Q: The target is a eukaryotic peptide-methionine (R)-S-oxide reductase, an enzyme that repairs oxidised methionine. Its sequence is: MAMEAADRSLPKTDEEWRGLLTQEEYRVLRGKGTERAGTGEYNKFYPAVGCFVCRGCATPLFPAKSKFDSGCGWPAFDSAYKGKVTALEDLSMGVKRWEIICNTCGGHLGHVFFGERFTSTNERHCVNSISIKYQKEEPSPLLETELLKAKVKDADAL

The starting design is a 71-residue minibinder: MKKKKTKLTDEDFERLIEKFDKQGPFTQDSVKELIEILKEEFGIDDPKLIKKKLKEFVKAYNKYLDEKAKQ

Modelled complex:
Amino acid sequence: MAMEAADRSLPKTDEEWRGLLTQEEYRVLRGKGTERAGTGEYNKFYPAVGCFVCRGCATPLFPAKSKFDSGCGWPAFDSAYKGKVTALEDLSMGVKRWEIICNTCGGHLGHVFFGERFTSTNERHCVNSISIKYQKEEPSPLLETELLKAKVKDADAL
Amino acid sequence: MKKKKTKLTDEDFERLIEKFDKQGPFTQDSVKELIEILKEEFGIDDPKLIKKKLKEFVKAYNKYLDEKAKQ
């Protein structure tokens, strides 16, 4: 079977995902659930080095240095690695909401919010701890970060 | 045109907890809504103060949920 490396490492069926993930990981990553505020493993964890990878596929998503204390009860990141996190529009009765997913496997991460002025990026990736895994090893130094607000039409830059 | 309020009181916290409990599970969107309430109803627009109030609220809400689960 001639498969690309990423294809070789990813589950292809719902049953395969259930075999890889715990019940709670599945509920959040595949079922789009949300962990209870204030309870996640990484909620009060601010490493100086490394990154956070997708728990489902190990794709690097957020630099450790992008993590900040938002007070919101979930891990928060002010930027993501370029091309690794996708924002999907969630239109709910006139409220702008942007789900974020791992671009490699589609795993649900949480939501991104703009214009709050918690950090200089004005961007808060609000991420379930159970969707990610801390890794002390840095990804390639060529992997840049990006801001999702440049990719979404209605983001509040001010 | 009244955007300013006095400080966020314990009575205000109790009201907001009841509001969010009636809406269903408390989610990341619930926090965004709370941030907007802090800005618009209470005039709390300083990010450091917003963060402080969010921490206080989440702690109080989890305590409320834990107590409710015992009933």
């Amino acid at each position: 079977m001639a498969m690309e490396a990423a294809d070789r490492s990813l589950p292809k069926t719902d049953e395969e995902w259930r075999g890889l993930l715990t019940q709670e990981e599945y509920r959040v990553l595949r079922g789009k659930g949300t962990e209870r505020a204030g309870t996640g493993e990484y909620n009060k964890f601010y490493p100086a080095v490394g990154c956070f990878v997708c728990r489902g596929c190990a794709t690097p998503l957020f630099p450790a240095k992008s993590k900040f204390d938002s007070g919101c009860g979930w891990p928060a990141f002010d930027s993501a690695y370029k091309g690794k996190v996708t924002a999907l529009e969630d239109l709910s009765m006139g409220v702008k909401r942007w789900e974020i997913i791992c671009n490699t496997c589609g795993g649900h991460l949480g939501h991104v919010f703009f214009g709050e002025r918690f950090t200089s990026t004005n961007e808060r990736h609000c991420v379930n701890s159970i969707s990610i895994k801390y890794q002390k090893e840095e990804p390639s130094p060529l992997l840049e970060t990006e801001l999702l607000k440049a990719k979404v039409k209605d983001a509040d830059a001010l | 045109m009244k955007k300013k309020k006095t400080k966020l009181t314990d009575e205000d916290f109790e009201r907001l907890i009841e509001k969010f409990d009636k809406q269903g599970p408390f989610t990341q969107d619930s926090v965004k809504e709370l941030i907007e309430i802090l800005k618009e109803e209470f005039g709390i627009d300083d990010p450091k103060l917003i963060k402080k109030k969010l921490k206080e609220f989440v702690k109080a809400y989890n305590k409320y949920l834990d107590e409710k689960a015992k009933q």

Where does it sit?

A: It covers target strands bearing His111, Phe113 and Cys126, and loops bearing Arg36, Asp69 to Trp74, and Glu116 to Phe118. All structures and binding changes here are computed, with no measurement to confirm them.

Q: In the first round, how do the binder mutations D29S and D66T alter recognition of the target?

A: Predicted recognition worsens sharply. Binder Asp29 and Asp66 start with salt bridges to target Arg97 and Arg36, respectively. Both charges go, but the variant has no reliable pose to show which change matters.

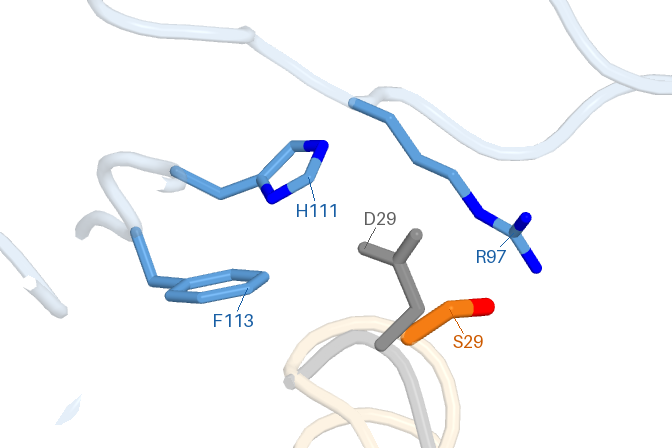
D29S overlaid on the earlier pose, with the old side chain gray, the new one orange, and target Arg97, His111 and Phe113 blue. Dashes in these pictures mark polar contacts in a single prediction; some don't hold up in repeat predictions, and the text doesn't count them.

Q: What's the likely effect of D29E, V31I, D45P and L65V?

A: Likely a large loss in binding, with no dependable placement. Proline cannot keep binder Asp45's salt bridge to target Arg117, and isoleucine adds bulk where binder Val31 meets target Cys72 and Trp74. Either could contribute.

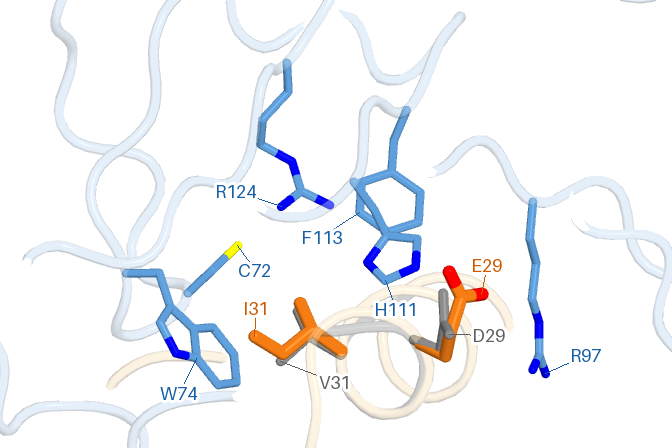
D29E and V31I overlaid on the earlier pose, near target Cys72, Trp74 and Arg97.

Q: Is binding enhanced by D29N, K51F, L54F and L65I?

A: No, it is predicted to be greatly diminished. Binder Lys51 and Leu54 lie against the target loop from Asp69 to Gly71. Two aromatic rings might crowd it, though the new pose is too uncertain to tell.

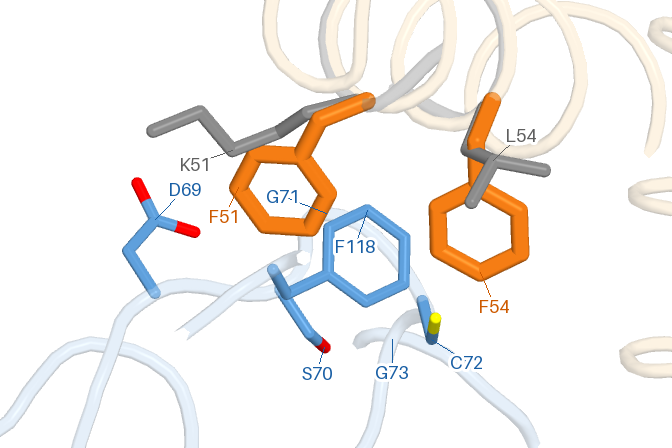
K51F and L54F overlaid on the earlier pose, beside target Asp69, Ser70 and Gly71.

Q: Is the variant with D29M, K32N, L54Q and L65A better, worse or the same as the current lead?

A: Far worse in the prediction, and its position is unresolved. Binder Lys32 rests on target Phe113 and pairs with Glu116, which a short, neutral asparagine may not manage. The other mutations could matter as much.

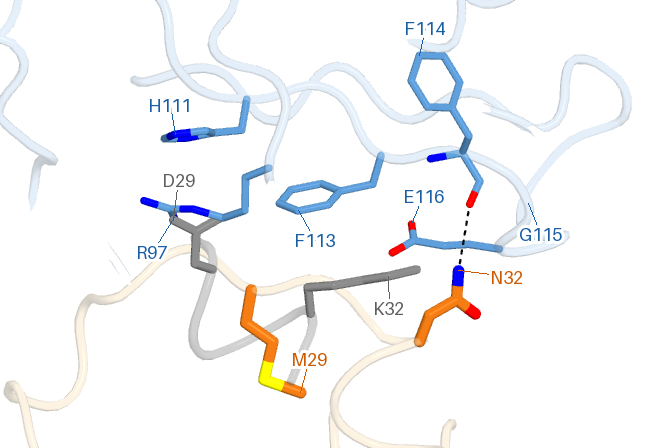
D29M and K32N with target Arg97, Phe113 and Glu116.

Q: Tell me whether the design gains or loses affinity with V31M, K32L, D45W and K51Y.

A: It loses much of its predicted affinity. The binder gives up the charges that pair with target Glu116 and Arg117 and takes on considerable bulk. Without a trustworthy pose, the cause stays open.

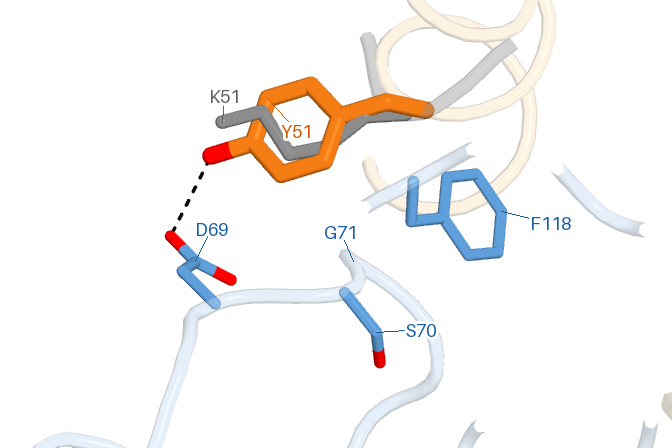
K51Y with target Asp69, Ser70 and Phe118.

Q: How does V31Y alone alter recognition?

A: Modelled recognition worsens greatly, and no convincing complex emerges. Binder Val31 sits against target Cys72 and Trp74, where there is probably too little room for a tyrosine ring.

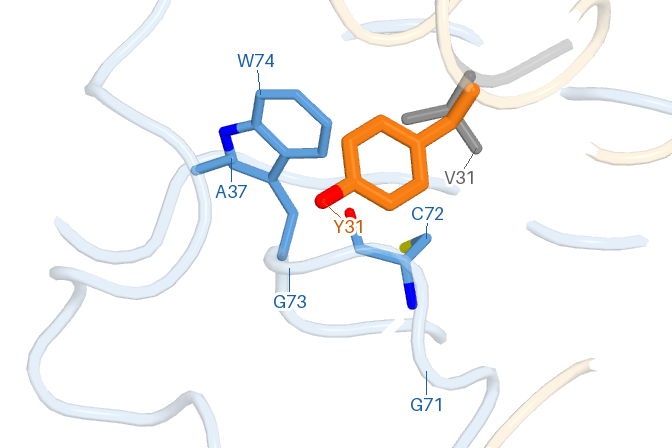
V31Y with target Cys72 and Trp74.

Q: What's the likely effect of D29E, P47A, K55D and D66E?

A: Likely a large loss in binding. Binder Lys55 forms a salt bridge with target Asp69, so aspartate could turn attraction into repulsion. With four mutations and an uncertain pose, that is only an inference.

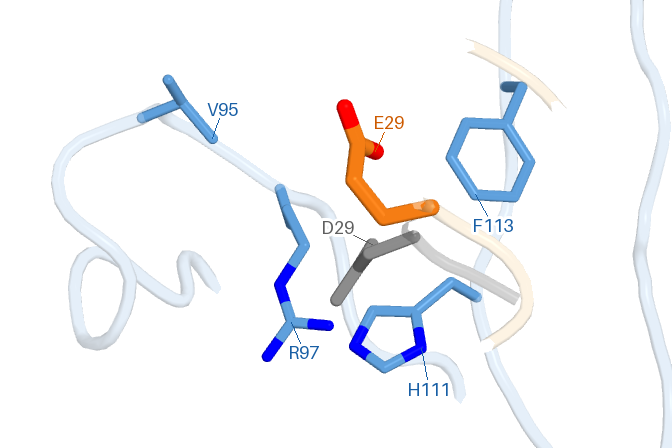
D29E with target Arg97, His111 and Phe113.

Q: Is binding enhanced by I35V?

A: No, predicted binding falls steeply, leaving no settled pose. Binder Ile35 leans on target Phe118. Valine is only one carbon smaller, which suggests that this hydrophobic contact depends on reach.

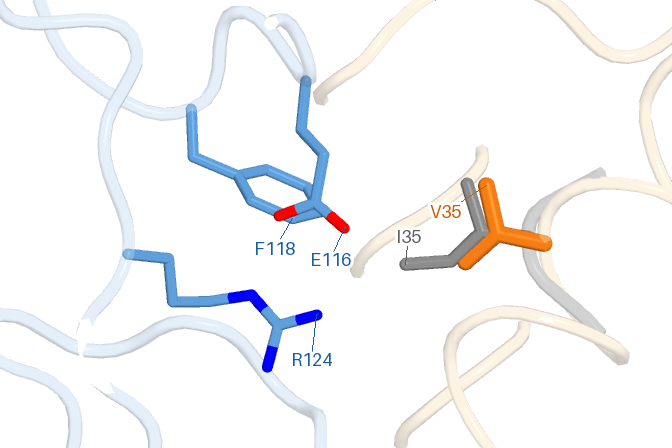
I35V with target Glu116, Phe118 and Arg124.

Q: Is K39N with L65F better, worse or the same?

A: About the same by prediction, so the starting design remains the current lead. Binder Asn39 removes a positive charge near target Arg117 but finds no lasting contact. Binder Phe65 lies against target Arg36, as leucine does.

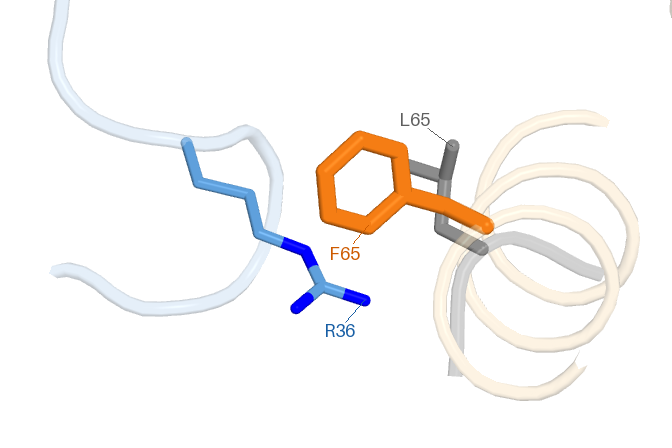
L65F with target Arg36.

Q: Tell me whether Q28H, D29G, K32H and K51R bring a gain or a loss in affinity.

A: A predicted gain, and this variant becomes the current lead. Binder His28 keeps glutamine's packing against target Thr34, Trp74, Phe113 and Cys126, adds Val127, and trades hydrogen bonds to His111 and Cys126 for one to Asn128. Binder His32 stays on target Phe113 and replaces the salt bridge to Glu116 with a hydrogen bond. Histidine's flat, polar ring plausibly suits both of these partly aromatic, partly polar patches.

Binder Gly29 gives up the salt bridge to target Arg97, so that pairing is dispensable here. Binder Arg51 still meets target Asp69 and Ser70, and binder Ile35 gains contact with target Glu116. No single mutation can take the credit.

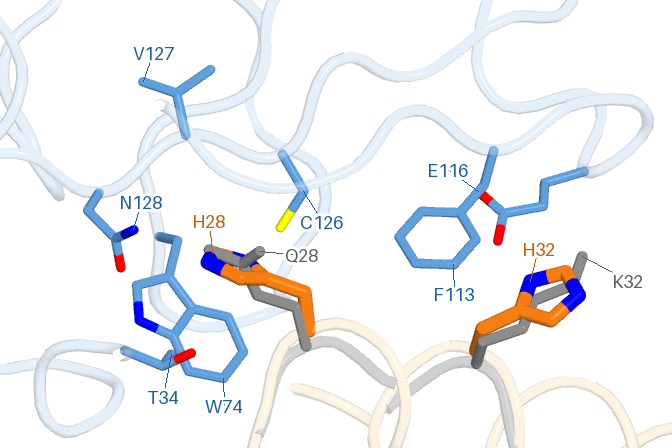
Q28H and K32H with target Trp74, Phe113, Glu116 and Asn128.

Q: How do P47G and L65H alter recognition by this new lead?

A: Predicted recognition worsens. Binder Pro47 rests on target Arg117, whereas glycine only grazes target Phe118, and binder His65 lacks leucine's steady contact with target Arg36. Reduced packing at both ends of the binder's third helix may be responsible.

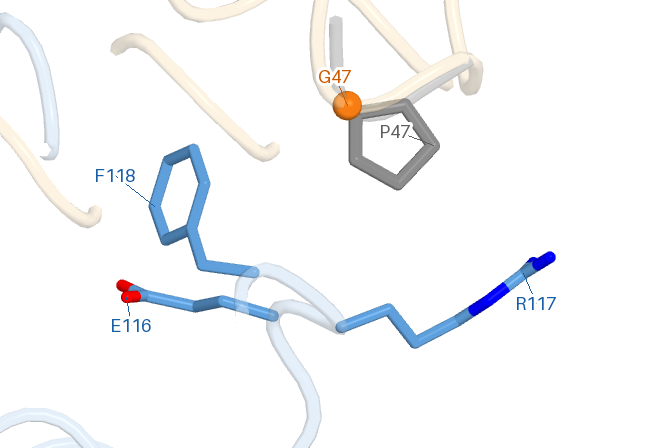
P47G with target Arg117 and Phe118.

Q: What's the likely effect of H28E, D45S, P47I and L54Y?

A: Likely a large loss in binding, with no clear pose. Glutamate brings a charge to where binder His28 nestles against target Trp74 and Phe113, and serine cannot form binder Asp45's salt bridge to target Arg117. The four effects cannot be separated.

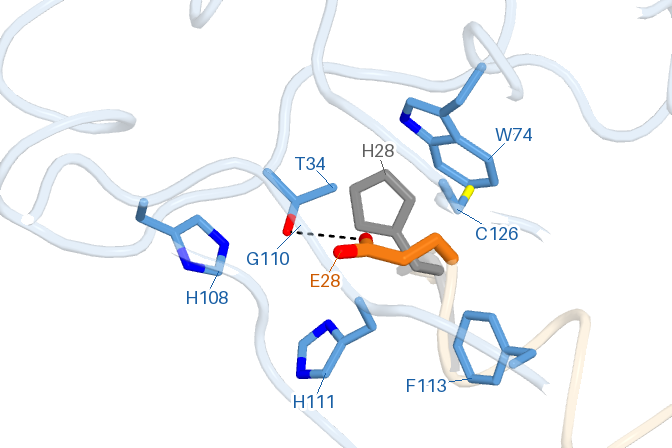
H28E with target Trp74, Phe113 and Cys126.

Q: Is binding enhanced by H32I?

A: No, it is diminished in the model. Binder Ile32 still touches target Phe113, but loses the packing and hydrogen bond with Glu116. Binder His28 also loses its bond to target Asn128, and binder Ile35 its contacts with target Glu116 and Phe118. Histidine at 32 seems to help seat its neighbours.

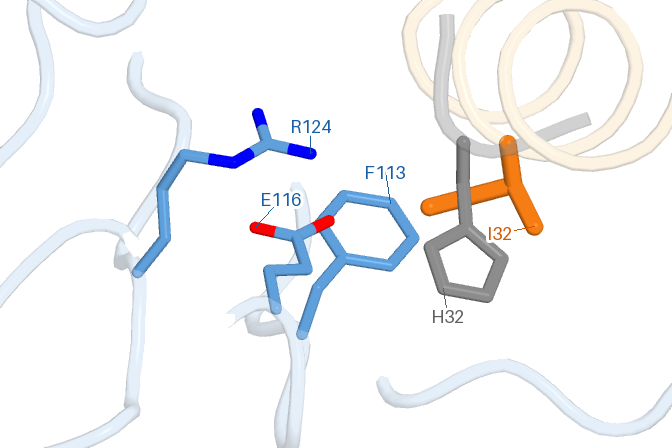
H32I with target Phe113 and Glu116.

Q: Is H28T with R51N better, worse or the same as the current lead?

A: Far worse, as predicted. Binder Thr28 keeps target Trp74 and Cys126 and picks up Gly110 and His111, but loses Thr34, Phe113, Val127 and Asn128. Binder Asn51 gains hydrogen bonds to target Asp69 and Ser70. The missing ring is a plausible cause, though neither mutation is isolated.

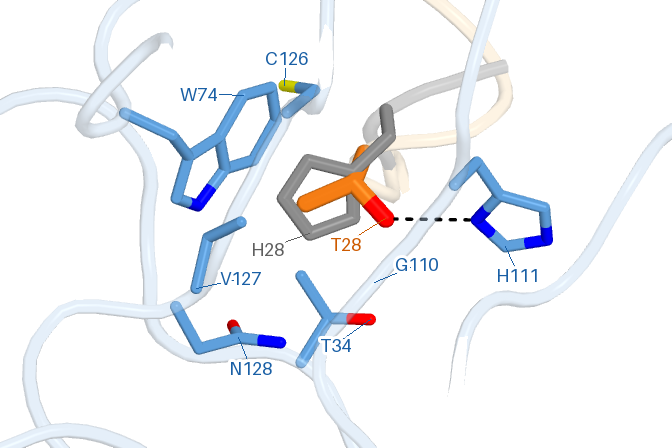
H28T with target Trp74, His111 and Cys126.

Q: Tell me whether H28V alone gains or loses affinity.

A: It loses heavily in computed affinity and cannot be placed reliably. Valine is short, branched and nonpolar, so it probably cannot span the target surface from Thr34 to Phe113, and its side chain offers target Asn128 no hydrogen bond.

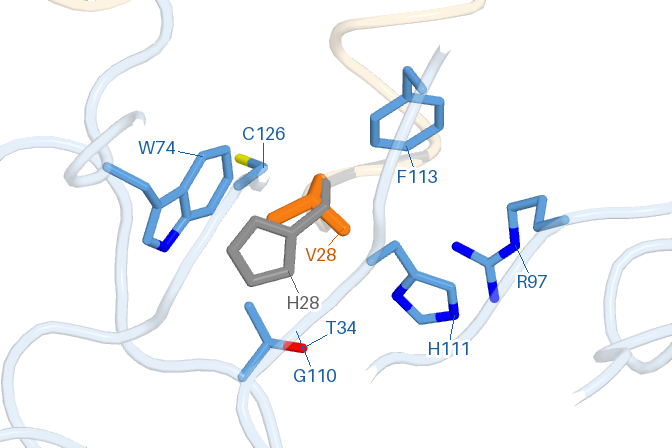
H28V with target Thr34, Trp74 and Phe113.

Q: How do P25G and K39R alter recognition?

A: Predicted recognition improves, and both join the current lead. Binder Arg39 remains near the like charge of target Arg117, but adds a hydrogen bond to the backbone of target Glu116, a good partner for a guanidinium group. Binder position 25 has no stable contact before or after, though glycine might let its loop adjust. Elsewhere, binder His28 gains contact with target Gly110, while binder Pro47 leaves target Arg117. Either mutation may be helping.

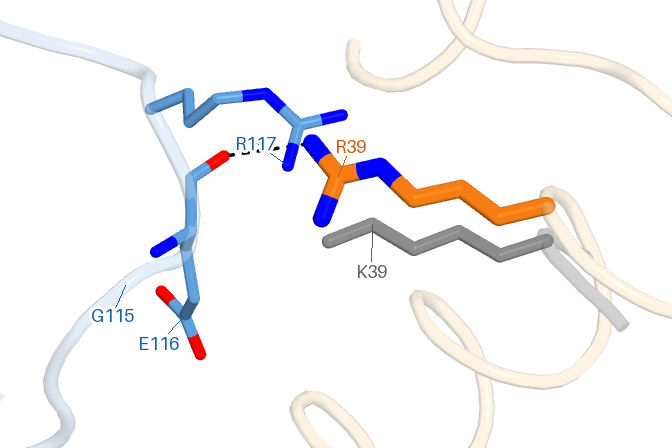
K39R with target Glu116 and Arg117.

Q: What's the likely effect of I35K?

A: Likely a large loss in binding, with no credible pose. Binder Ile35 now fits against target Glu116 and Phe118. Lysine fares badly despite the nearby acid, as valine does, suggesting that both hydrophobicity and size matter.

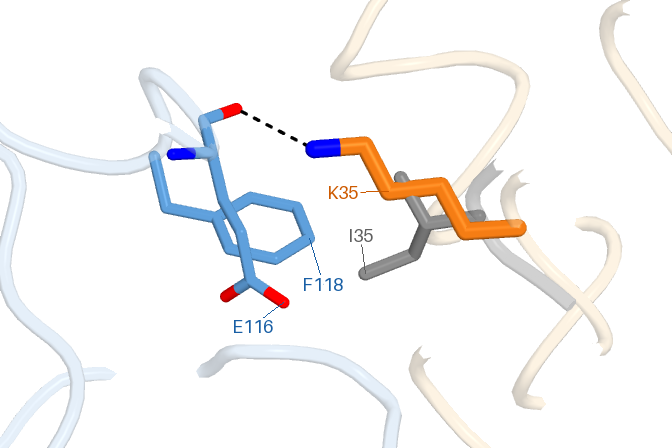
I35K with target Glu116 and Phe118.

Q: Is binding enhanced by Q23L, R39Q, R51I and L54E?

A: No, it is expected to be much diminished. Binder Gln39 loses the bond to target Glu116, and binder Ile51 meets target Ser70 and Phe118 but drops the current lead's salt bridge to Asp69. Binder Glu54 stays on target Gly71, putting an acid beside an already acidic loop. Binder Asp45 also loses its salt bridge to target Arg117, and binder Lys55 its backbone bond to target Gly71. Binder position 23 only brushes target Met93 either way, so the lost polar contacts seem the likelier cause.

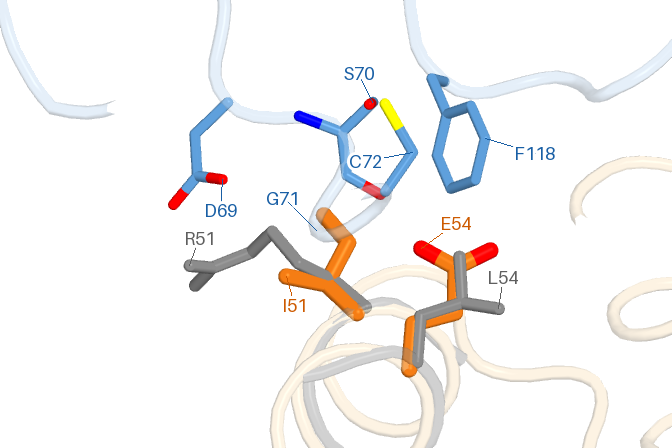
R51I and L54E with target Asp69, Gly71 and Phe118.

Q: Is V31S better, worse or the same as the current lead?

A: Better in the prediction, and it is kept. Binder Ser31 stays against target Cys72, gives up valine's contact with Trp74, and hydrogen-bonds to target Arg124. A small hydroxyl group appears to suit a tight space with a polar partner within reach.

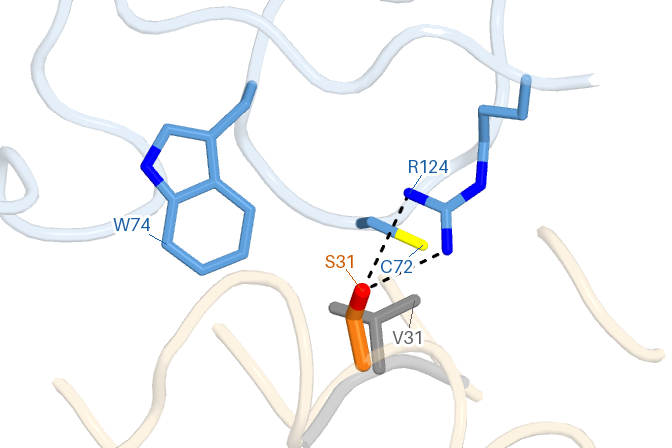
V31S with target Cys72, Trp74 and Arg124.

Q: Which design is best overall?

A: The one carrying P25G, Q28H, D29G, V31S, K32H, K39R and K51R. It is predicted to bind far better than the start, with a confidently modelled interface: MKKKKTKLTDEDFERLIEKFDKQGGFTHGSSHELIEILREEFGIDDPKLIRKKLKEFVKAYNKYLDEKAKQ

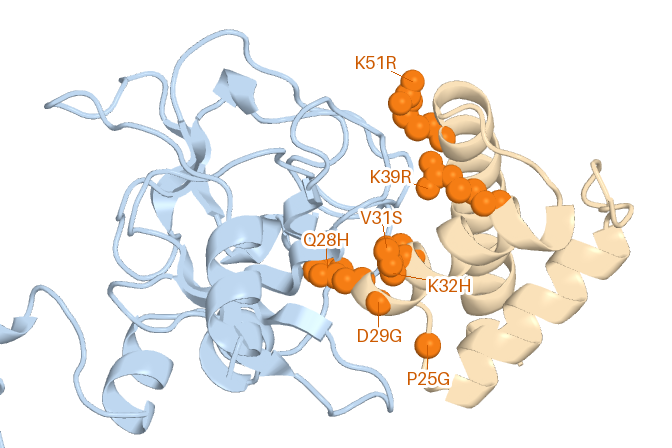
The final complex, with the target pale blue, the binder pale orange and side chains that differ from the start as orange spheres.

Q: What does this target want from a binder?

A: The predictions favor a closely fitted second helix. That means histidine at 28 to pack against target Trp74 and Phe113 and bond to Asn128, a small serine at 31 for target Arg124, histidine at 32 for target Phe113 and Glu116, and isoleucine at 35 for target Phe118. Single mutations support each choice.

With less direct evidence, they favor binder Arg39 against the backbone of target Glu116, binder Arg51 and Leu54 along the target's Asp69 to Gly71 loop, and salt bridges from binder Asp45, Lys55 and Asp66 to target Arg117, Asp69 and Arg36, respectively.

They disfavor a short, branched residue at binder position 28, a large ring at 31, a purely hydrophobic side chain at 32, and a smaller or charged one at 35.